# Designing a two-helix binder against a nucleoside 2-deoxyribosyltransferase

The target is a nucleoside 2-deoxyribosyltransferase from Alphaproteobacteria, an enzyme that moves deoxyribose between nucleobases. The binder is a 77-residue miniprotein in which two helices, joined by a loop, carry the interface.

Target sequence: MSKKPYYIYLSGPDVFTPNAIEHGRKLSDIVRTYGHCPLFPLDNEIVCKEDNLSREIFESNLAMIRKADLVVANLNEFRGHEPDSGTVWEIGYAAALNKIIIGYCDDHSPMAQRIMGEDNCFHDRDGWAIENFGLPLNLMLVHGCHSLVCGDLVSAMEFIKENL

Starting binder sequence: GELERLEQQRREVYAQAYQDYLNYKAKLQKAAKENKGGDEEELKAKAAAFRKELEEKGKGNQARVDEIEAQMAEARQ

Structure prediction before any mutation:
């Protein structure tokens, strides 16, 4: 008979886009095209039981991650050379729950190249060390994800289709 | 300069978009409190209206960003 679809939590800075509802709809439609059930942070129904809105958002996102079979995380640069800090936190939480995590980003260049534009630079402009393992992101993110896919959400969904 | 001004305007639109989202969630929270023990279909209708309102604001924000980015591209030439 038909396979049971996955619940897939869509982690990433996508909620910060100027038209986040429509953007989230587009991402969710992609997930549905592959036969799965999207969980996007802006899709929550009213279940607010606390007076602190930021805490309500936090708890709602955690509940979605707990419900998810998979987490797909947008790890493109956000507000600098690192991925969104909220997304990074959510990956840590999902990893502790033993969720399968598929990250994606467009630029898989080694960190020094991505940050400084030079393949043999070991320090940034402020003198802080840059990791030099040939990885595009902090080693905790690369190794915390089941896979880091080069591309966009479609690329991540193709990976899931072929490997899970 | 011109590019710096345009970048600031773009940041302000992004800030407004996030504030629109927070206002939307606050409206949902308030509506849920006021509907305690009430008609679930009425609450659902209000939530749908709030979501549609956020969507319309989002369309405006995106149009503004698109316009700013077009001006930035022109200024770089």
């Amino acid at each position: 008979m038909s396979k049971k679809p996955y619940y897939i939590y869509l982690s990433g800075p996508d909620v910060f886009t100027p038209n986040a509802i429509e953007h989230g709809r587009k991402l969710s439609d992609i997930v549905r095209t592959y036969g799965h059930c999207p969980l996007f942070p802006l899709d929550n129904e009213i279940v607010c039981k606390e007076d602190n809105l930021s805490r309500e958002i936090f708890e709602s996102n955690l509940a979605m991650i707990r419900k998810a079979d998979l987490v797909v995380a947008n790890l493109n640069e956000f507000r600098g050379h690192e991925p969104d800090s909220g997304t990074v936190w959510e990956i840590g939480y999902a990893a502790a729950l033993n969720k399968i995590i598929i990250g994606y980003c467009d630029d898989h260049s080694p960190m020094a190249q991505r940050i400084m534009g030079e393949d043999n630079c070991f320090h940034d402009r402020d003198g802080w060390a840059i990791e030099n393992f040939g990885l595009p992101l902090n080693l905790m993110l690369v190794h915390g994800c089941h896979s880091l896919v080069c591309g966009d959400l479609v690329s991540a969904m193709e990976f899931i289709k072929e490997n899970l | 300069g011109e590019l710096e001004r345009l970048e600031q305007q773009r940041r302000e639109v992004y800030a407004q978009a996030y504030q629109d989202y927070l206002n939307y969630k606050a409206k949902l929270q308030k509506a849920a409190k006021e509907n305690k023990g009430g008609d679930e279909e009425e609450l659902k209708a209000k939530a749908a209206a709030f979501r549609k309102e956020l969507e319309e604001k989002g369309k405006g924000n995106q149009a503004r960003v698109d316009e700013i980015e077009a001006q930035m591209a022109e200024a770089r030439q």

All the structures here are models, and each statement about binding is a prediction drawn from them, not a measurement.

## The site

The target's surface mixes greasy and charged patches. F16, I21, L42, I46, L53 and I57 offer hydrophobic packing, and P18 forms a small nonpolar platform. Around them sit acidic residues, including D43, E45, E50 and D51, along with the basic R25.

In the starting model, the binder's helix 1 placed Y14 on P18, Y18 on F16 and Y21 on L42 and I57, while K33 paired with D51. On helix 2, R51 paired with D43 and E55 with R25. N61, Q62 and V65 rested on P18.

Each trial below applied its mutations to the running best, which at first was the starting design. Mutations were carried forward only when the variant was predicted to bind better.

## K33L, R51E and E55M

Trial 1 changed K33 on helix 1 and R51 and E55 on helix 2. Placed in the running best, the three mutations were predicted to shift binding to the target unfavorably, so none was kept.

All three original residues held salt bridges: K33 with the target's D51, R51 with D43, and E55 with R25. The variant's model was too uncertain to show what replaced them. A likely contributor is R51E, which sets a negative charge where a positive one had faced acidic D43, though the trial doesn't separate the three.

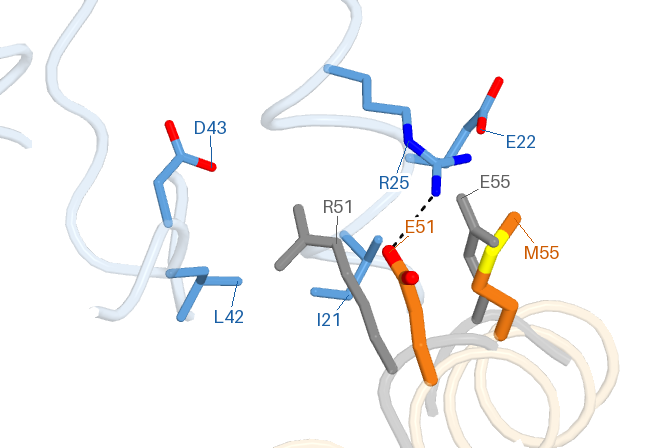
R51E and E55M near the target's I21, E22, R25, L42 and D43, with the old side chains in gray, the new ones in orange and the target's residues in blue. These views use one predicted model apiece and draw its polar contacts as dashes; the text follows the consensus of the predictions, so the two can differ.

## Q9E, L28Q and A47R

Trial 2 changed Q9 and L28 on helix 1 and A47 on helix 2. The prediction made this binder likely tighter than the running best, and all three mutations were carried forward.

Position 9 had no steady target contact before or after. Q28 still packed on the target's I46, as L28 had. The clearest change was at position 47, where alanine had only grazed I46. R47 lay against E45 and hydrogen-bonded to the backbone of I46. A long, positive side chain plausibly suits this acidic edge, although some contacts made by Y21, L22 and R51 were lost and the mutations were not tested singly.

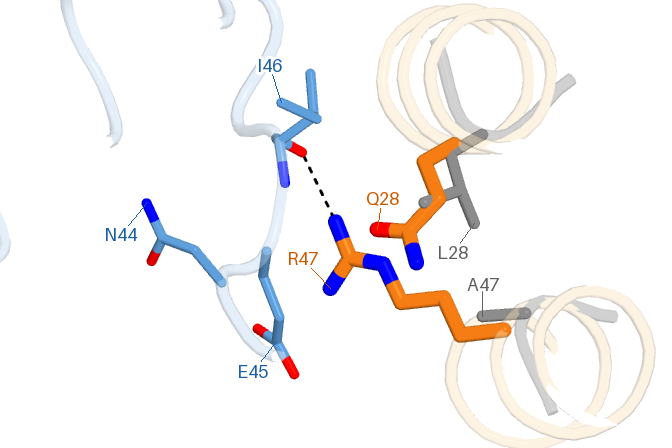
L28Q and A47R beside the target's N44, E45 and I46.

## Y24P, Q29E, R47M and R51K

Trial 3 changed Y24 and Q29 on helix 1 and R47 and R51 on helix 2. The variant was predicted to lose a great deal of affinity, and the running best stood.

Before the change, Y24 hydrogen-bonded to the backbone of the target's L42, and Q29 did the same with E50 while packing on I46, C48 and L53. R47 held E45 and I46, and R51 paired with D43. The new contacts couldn't be read with any confidence. Proline tends to disrupt helices, so Y24P may have done much of the damage, but four mutations arrived together.

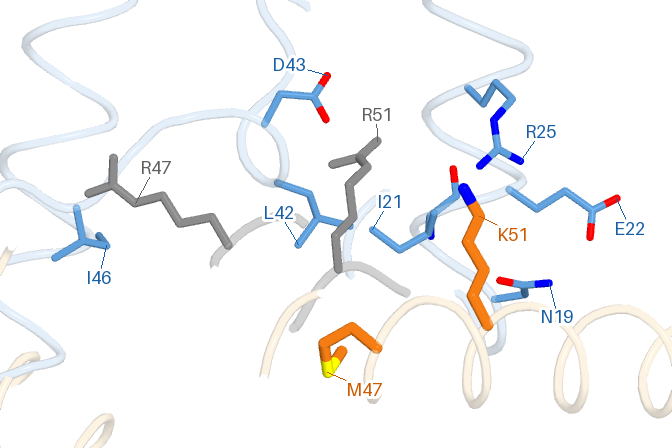
R51K and R47M, laid onto the earlier design's pose, near the target's R25, L42, D43 and I46.

## K33M, R47K and V65I

Trial 4 changed K33 on helix 1 and R47 and V65 on helix 2. Judged against the running best, the variant's predicted hold on the target was looser, and the mutations were dropped.

K33 had packed on the target's C48 and paired with D51, R47 had gripped E45 and I46, and V65 had rested on P18. The variant gave no dependable view of its replacements. Methionine has no charge to offer D51, which may account for part of the loss. R47K and V65I are milder changes, but they can't be cleared.

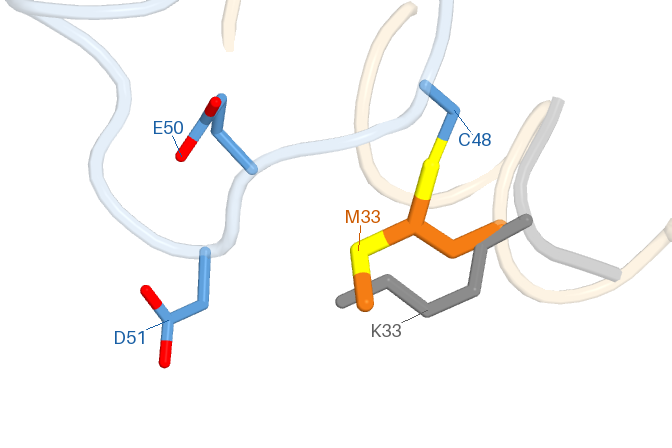
K33M near the target's C48, E50 and D51.

## A32K and R51L

Trial 5 changed A32 on helix 1 and R51 on helix 2. Together they were predicted to shift binding unfavorably, and neither was kept.

This time the model was clear enough to compare. L51 still packed on the target's I21, but the salt bridge to D43 was gone. K32 made only a slight contact with I46, where A32 had also brushed V47 and C48. Nearby, Y21 gained packing on I57 while Q29 lost its contact with L53. The likeliest reason is the missing charge: leucine can fill the greasy half of R51's role but not the half that faces D43.

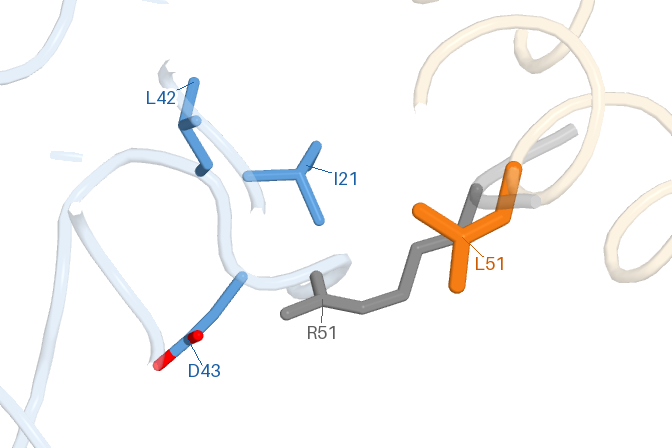
R51L near the target's I21, L42 and D43.

## Y24T and K36R

Trial 6 changed Y24 on helix 1 and K36 in the loop. The resulting binder was predicted to be likely far looser than the running best, which was left unchanged.

K36 had no steady contact with the target, and K36R preserved its positive charge. Y24, by contrast, hydrogen-bonded to the backbone of the target's L42. The variant's own pose was unreliable, but threonine is much smaller than tyrosine and has no ring, so Y24T is the more probable cause.

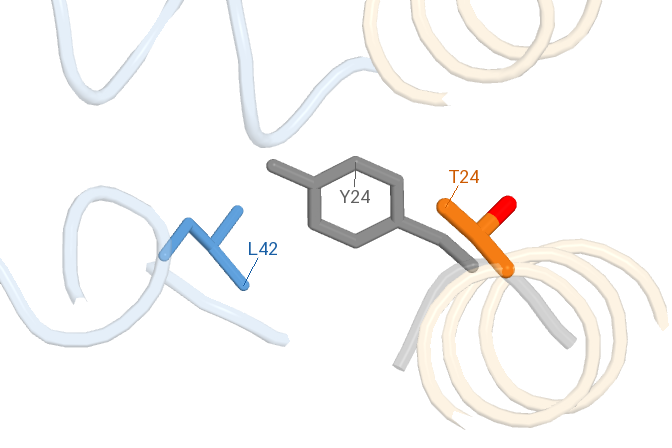
Y24T beside the target's L42.

## Y18V, K25M, A26D and K33R

Trial 7 changed four residues on helix 1. The variant was predicted to lose affinity, and all four mutations were set aside.

Y18 had packed on the target's F16, and the smaller V18 only grazed it. M25 kept K25's packing on I46, L53 and I57 but lost its hydrogen bonds to the backbones of P41 and N44. D26, like A26, made slight contact with L53. R33 stayed on C48, yet its salt bridge with D51 no longer appeared, even though arginine is also positive. Valine's small size may explain the weaker grip on F16, but how much each change cost is unknown.

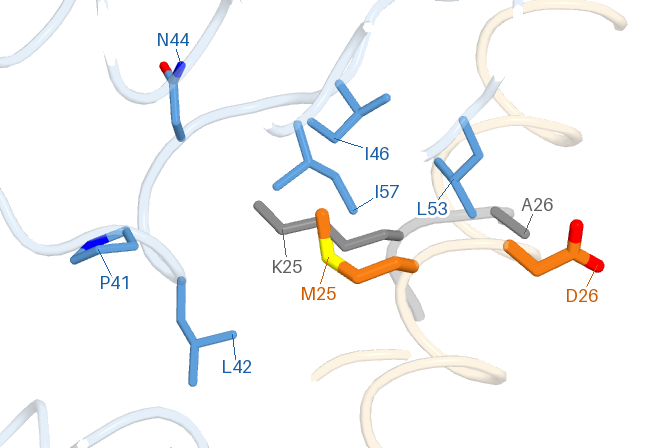
K25M and A26D near the target's P41, L42, N44, I46, L53 and I57.

## Y14N, Q29N and K36R

Trial 8 changed Y14 and Q29 on helix 1 and K36 in the loop. Against the running best, the variant's hold was predicted to be much looser, and nothing was carried forward.

Y14 had packed on the target's P18. Q29 had covered I46, C48 and L53 and hydrogen-bonded to the backbone of E50. Where the new side chains ended up is uncertain. Asparagine is small and polar and has no ring to lay on a proline, so Y14N probably hurt, with Q29N a second suspect.

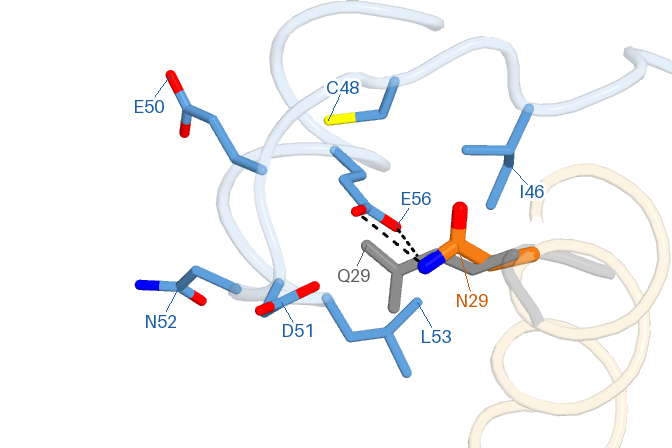
Q29N near the target's I46, C48, E50, D51 and L53.

## Y18N, K25S, E55L and G58I

Trial 9 changed Y18 and K25 on helix 1 and E55 and G58 on helix 2. The set was predicted to shift binding strongly in the unfavorable direction, and the running best stayed put.

These positions reached across the site: Y18 to the target's F16, K25 to I46, L53 and I57, E55 to I21 and R25, and G58 lightly to P18 and N19. No trustworthy arrangement emerged for the variant. One plausible weakness is K25S, since serine is too short and polar to cover that greasy patch, but the trial can't single it out.

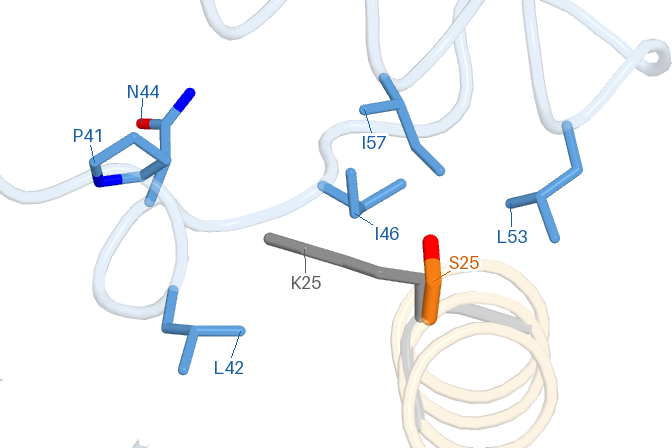
K25S, laid onto the earlier design's pose, near the target's P41, L42, I46, L53 and I57.

## E55A, G58Y and Q62N

Trial 10 changed three residues on helix 2. By prediction, this binder was likely far looser than the running best, and the mutations were discarded.

E55 had packed on the target's I21 and paired with R25, G58 had skimmed P18 and N19, and Q62 had packed on P18. The variant's contacts remained unresolved. Tyrosine puts a large ring where glycine had no side chain at all, so crowding at position 58 is a reasonable guess, alongside the charge lost with E55A.

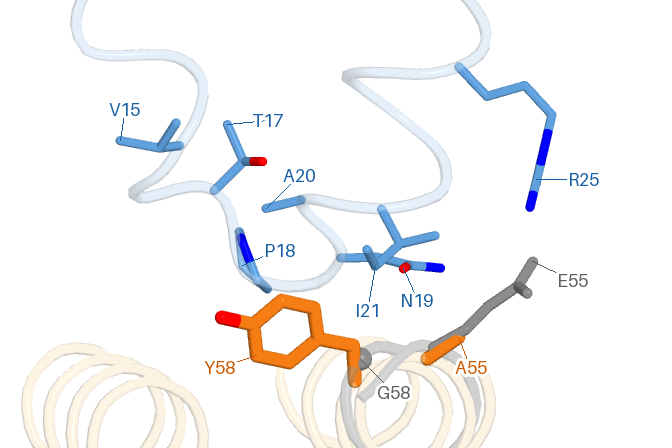
E55A and G58Y, laid onto the earlier design's pose, near the target's P18, N19, I21 and R25.

## K25M and Q62I

Trial 11 changed K25 on helix 1 and Q62 on helix 2. The variant was predicted to lose much of its affinity, and the running best held.

K25 combined packing on the target's I46, L53 and I57 with hydrogen bonds to the backbones of P41 and N44. Q62 packed on P18. Methionine and isoleucine could both pack on nonpolar surfaces, so the size of the drop isn't explained by the contacts, and the model of the variant was too unsure to help.

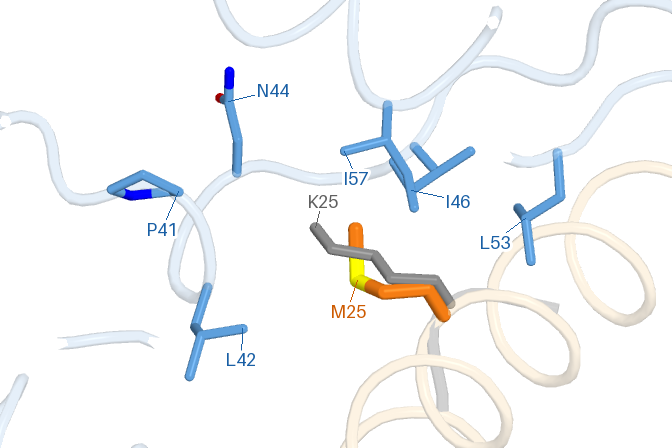
K25M near the target's P41, L42, N44, I46, L53 and I57.

## Y14K, Y24F, A26E and E55D

Trial 12 changed Y14, Y24 and A26 on helix 1 and E55 on helix 2. The variant's hold was predicted to be far looser than that of the running best, and no mutation was retained.

Y14 had packed on the target's P18, Y24 had hydrogen-bonded to the backbone of L42, A26 had touched L53 lightly, and E55 had paired with R25. Their replacements couldn't be placed reliably. Phenylalanine keeps tyrosine's ring but can't make the hydrogen bond, a possible part of the loss. E55D kept the negative charge on a shorter side chain, and that did not rescue the set.

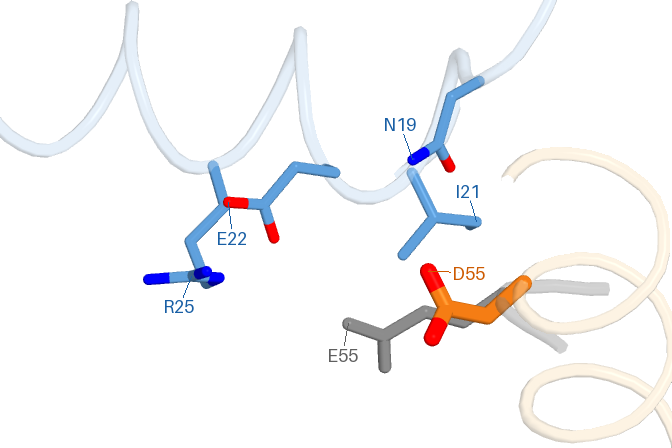
E55D near the target's N19, I21, E22 and R25.

## Y18L, L22I, K25F and Q29L

Trial 13 changed four residues on helix 1. Placed in the running best, they were predicted to shift binding favorably, and all four were carried forward.

L18 kept the packing on the target's F16. F25 gave up K25's hydrogen bonds to P41 and N44 and its contact with L53, but packed on L42, I46 and I57. L29 lost the hydrogen bond to E50 and still covered I46, C48 and L53. I22 made only light contact with L53. Elsewhere, Y21 gained V15, and R51 gained a hydrogen bond to the backbone of L42. The likely theme is that greasy side chains suit this greasy patch, though credit belongs to the group.

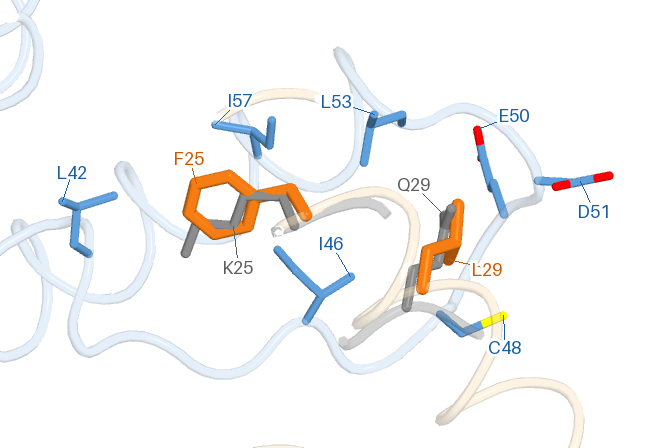
Q29L and K25F near the target's L42, I46, C48, L53 and I57.

## Y14I and E55M

Trial 14 changed Y14 on helix 1 and E55 on helix 2. The binder was predicted to be likely much looser than the running best, and both mutations were rejected.

Y14 had packed on the target's P18. E55 had packed on I21 and paired with R25, despite sitting close to the like-charged E22. The variant's pose was again doubtful. Methionine would remove the clash of charges with E22, but it would also remove the attraction to R25, and the latter may matter more. Y14I, which loses the ring, could share the blame.

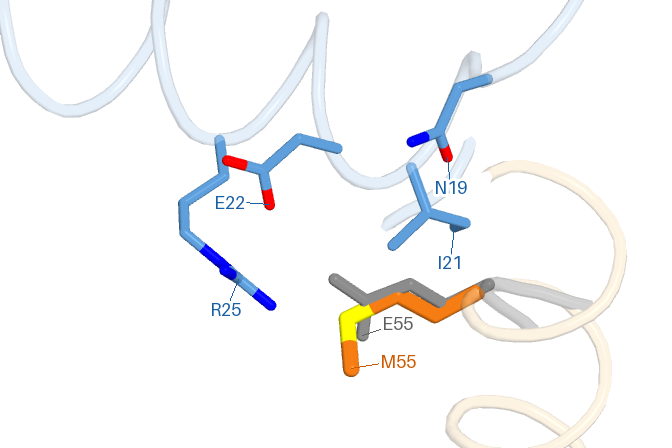
E55M near the target's N19, I21, E22 and R25.

## L29I, L54F and G58S

Trial 15 changed L29 on helix 1 and L54 and G58 on helix 2. The variant was predicted to lose a large share of its affinity, and the running best was unchanged.

L29 had covered the target's I46, C48 and L53, L54 had packed on I21, and G58 had lightly touched P18 and N19. All three changes look modest, and without a reliable pose the contacts don't say which one did the harm.

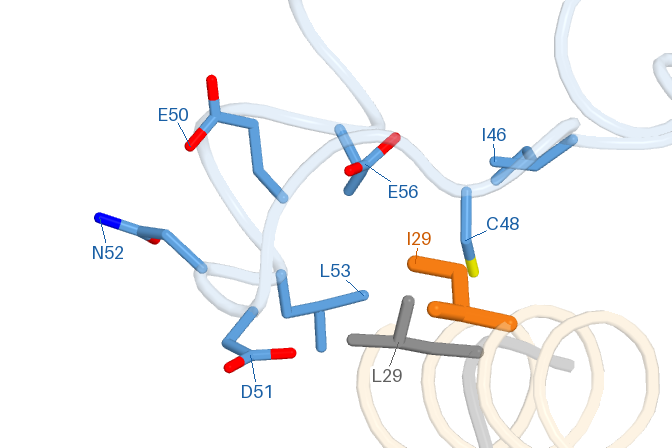
L29I near the target's I46, C48, E50, D51 and L53.

## A26Y, A32S and E55R

Trial 16 changed A26 and A32 on helix 1 and E55 on helix 2. Measured against the running best, the variant's predicted hold was far looser, and the set was dropped.

A26 and A32 had made only slight contacts, with the target's L53 and with I46 and C48. E55 had paired with R25. Although the new pose was unclear, E55R would set two positive charges against each other, a probable cause of trouble. The bulky A26Y may have added to it.

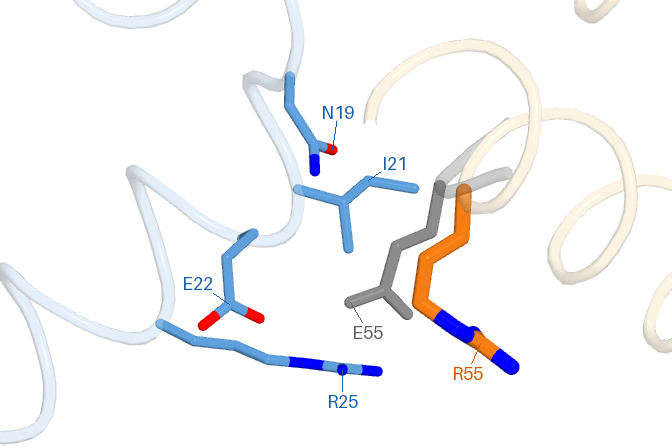
E55R near the target's N19, I21, E22 and R25.

## E4A and K36P

Trial 17 changed E4 on helix 1 and K36 in the loop. The pair was predicted to shift binding strongly in the favorable direction, and both mutations were carried forward.

Neither new side chain had a steady contact with the target, and K36 had only brushed C48 beforehand. The gains appeared elsewhere: Y24 packed on L42, Q28 hydrogen-bonded to the backbone of N44, and A32 packed on V47. The contacts show a better-seated helix 1 but not why these two changes would produce it.

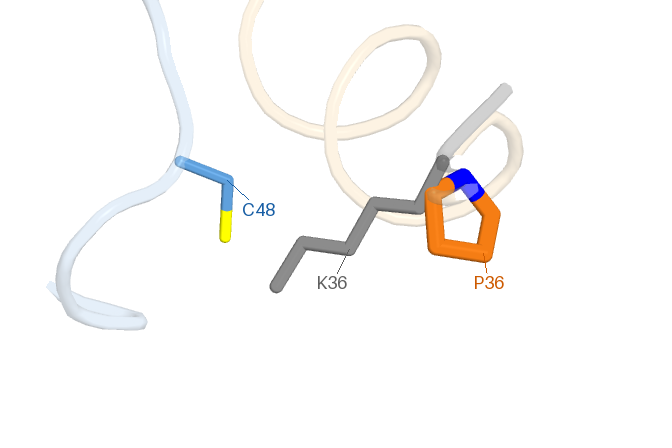
K36P near the target's C48.

## L18M, F25I and G58Y

Trial 18 changed L18 and F25 on helix 1 and G58 on helix 2. This binder was predicted to be likely far looser than the running best, and its mutations were not kept.

L18 had packed on the target's F16, F25 on L42, I46 and I57, and G58 had made light contact with P18 and N19. The variant's interface couldn't be modelled with confidence. Isoleucine is smaller than phenylalanine and has no ring, so F25I may have left the greasy patch less well covered, with G58Y another candidate.

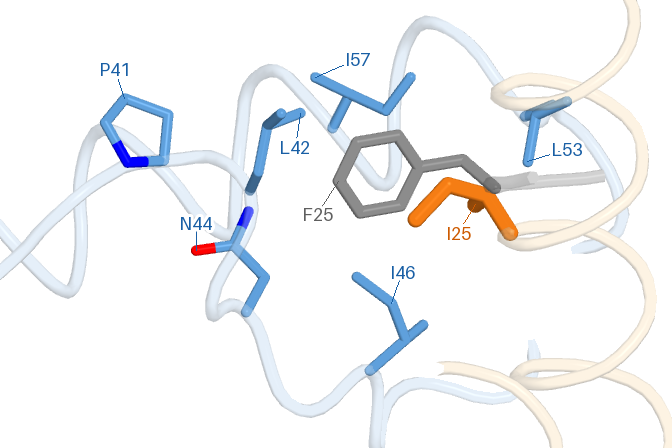
F25I near the target's P41, L42, I46, L53 and I57.

## The best design

The overall best was the variant from trial 17. It carries E4A, Q9E, Y18L, L22I, K25F, L28Q, Q29L, K36P and A47R, and was predicted to bind far better than the starting design, with a confidently modelled interface.

Final binder sequence: GELARLEQERREVYAQALQDYINYFAKQLKAAKENPGGDEEELKAKRAAFRKELEEKGKGNQARVDEIEAQMAEARQ

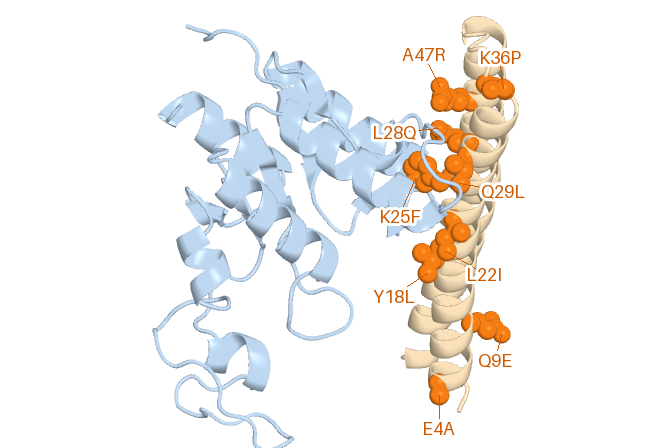
The whole final complex, with the target in pale blue, the binder in pale orange and the side chains that differ from the start as orange spheres.

## What this target wants from a binder

The predictions favor a greasy center on the binder's helix 1. Leucine at 18 meets the target's F16, phenylalanine at 25 covers L42, I46 and I57, and leucine at 29 covers I46, C48 and L53. These arrived together, so their separate worth is unknown. Small or polar replacements at 18 and 25 appeared only in losing sets, but so did methionine at both positions, so greasiness alone isn't enough.

Around that center, aromatic residues look worth keeping. Every set that replaced Y14, which rests on P18, or Y24, which holds L42, was predicted to do worse.

Charge should match at the rim. The predictions favor a positive residue at 33 facing D51, arginine at 47 facing E45, arginine at 51 facing D43, and glutamate at 55 facing R25. Sets that removed or reversed these charges lost, and so did those with K33R, R47K, R51K or E55D, which suggests that shape counts too. All of those had other mutations alongside.

Position 58 is best left as glycine, since serine, isoleucine and tyrosine all appeared only in losing sets. Finally, residues away from the surface deserve attention: E4A and K36P touched almost nothing, yet came with a large predicted gain.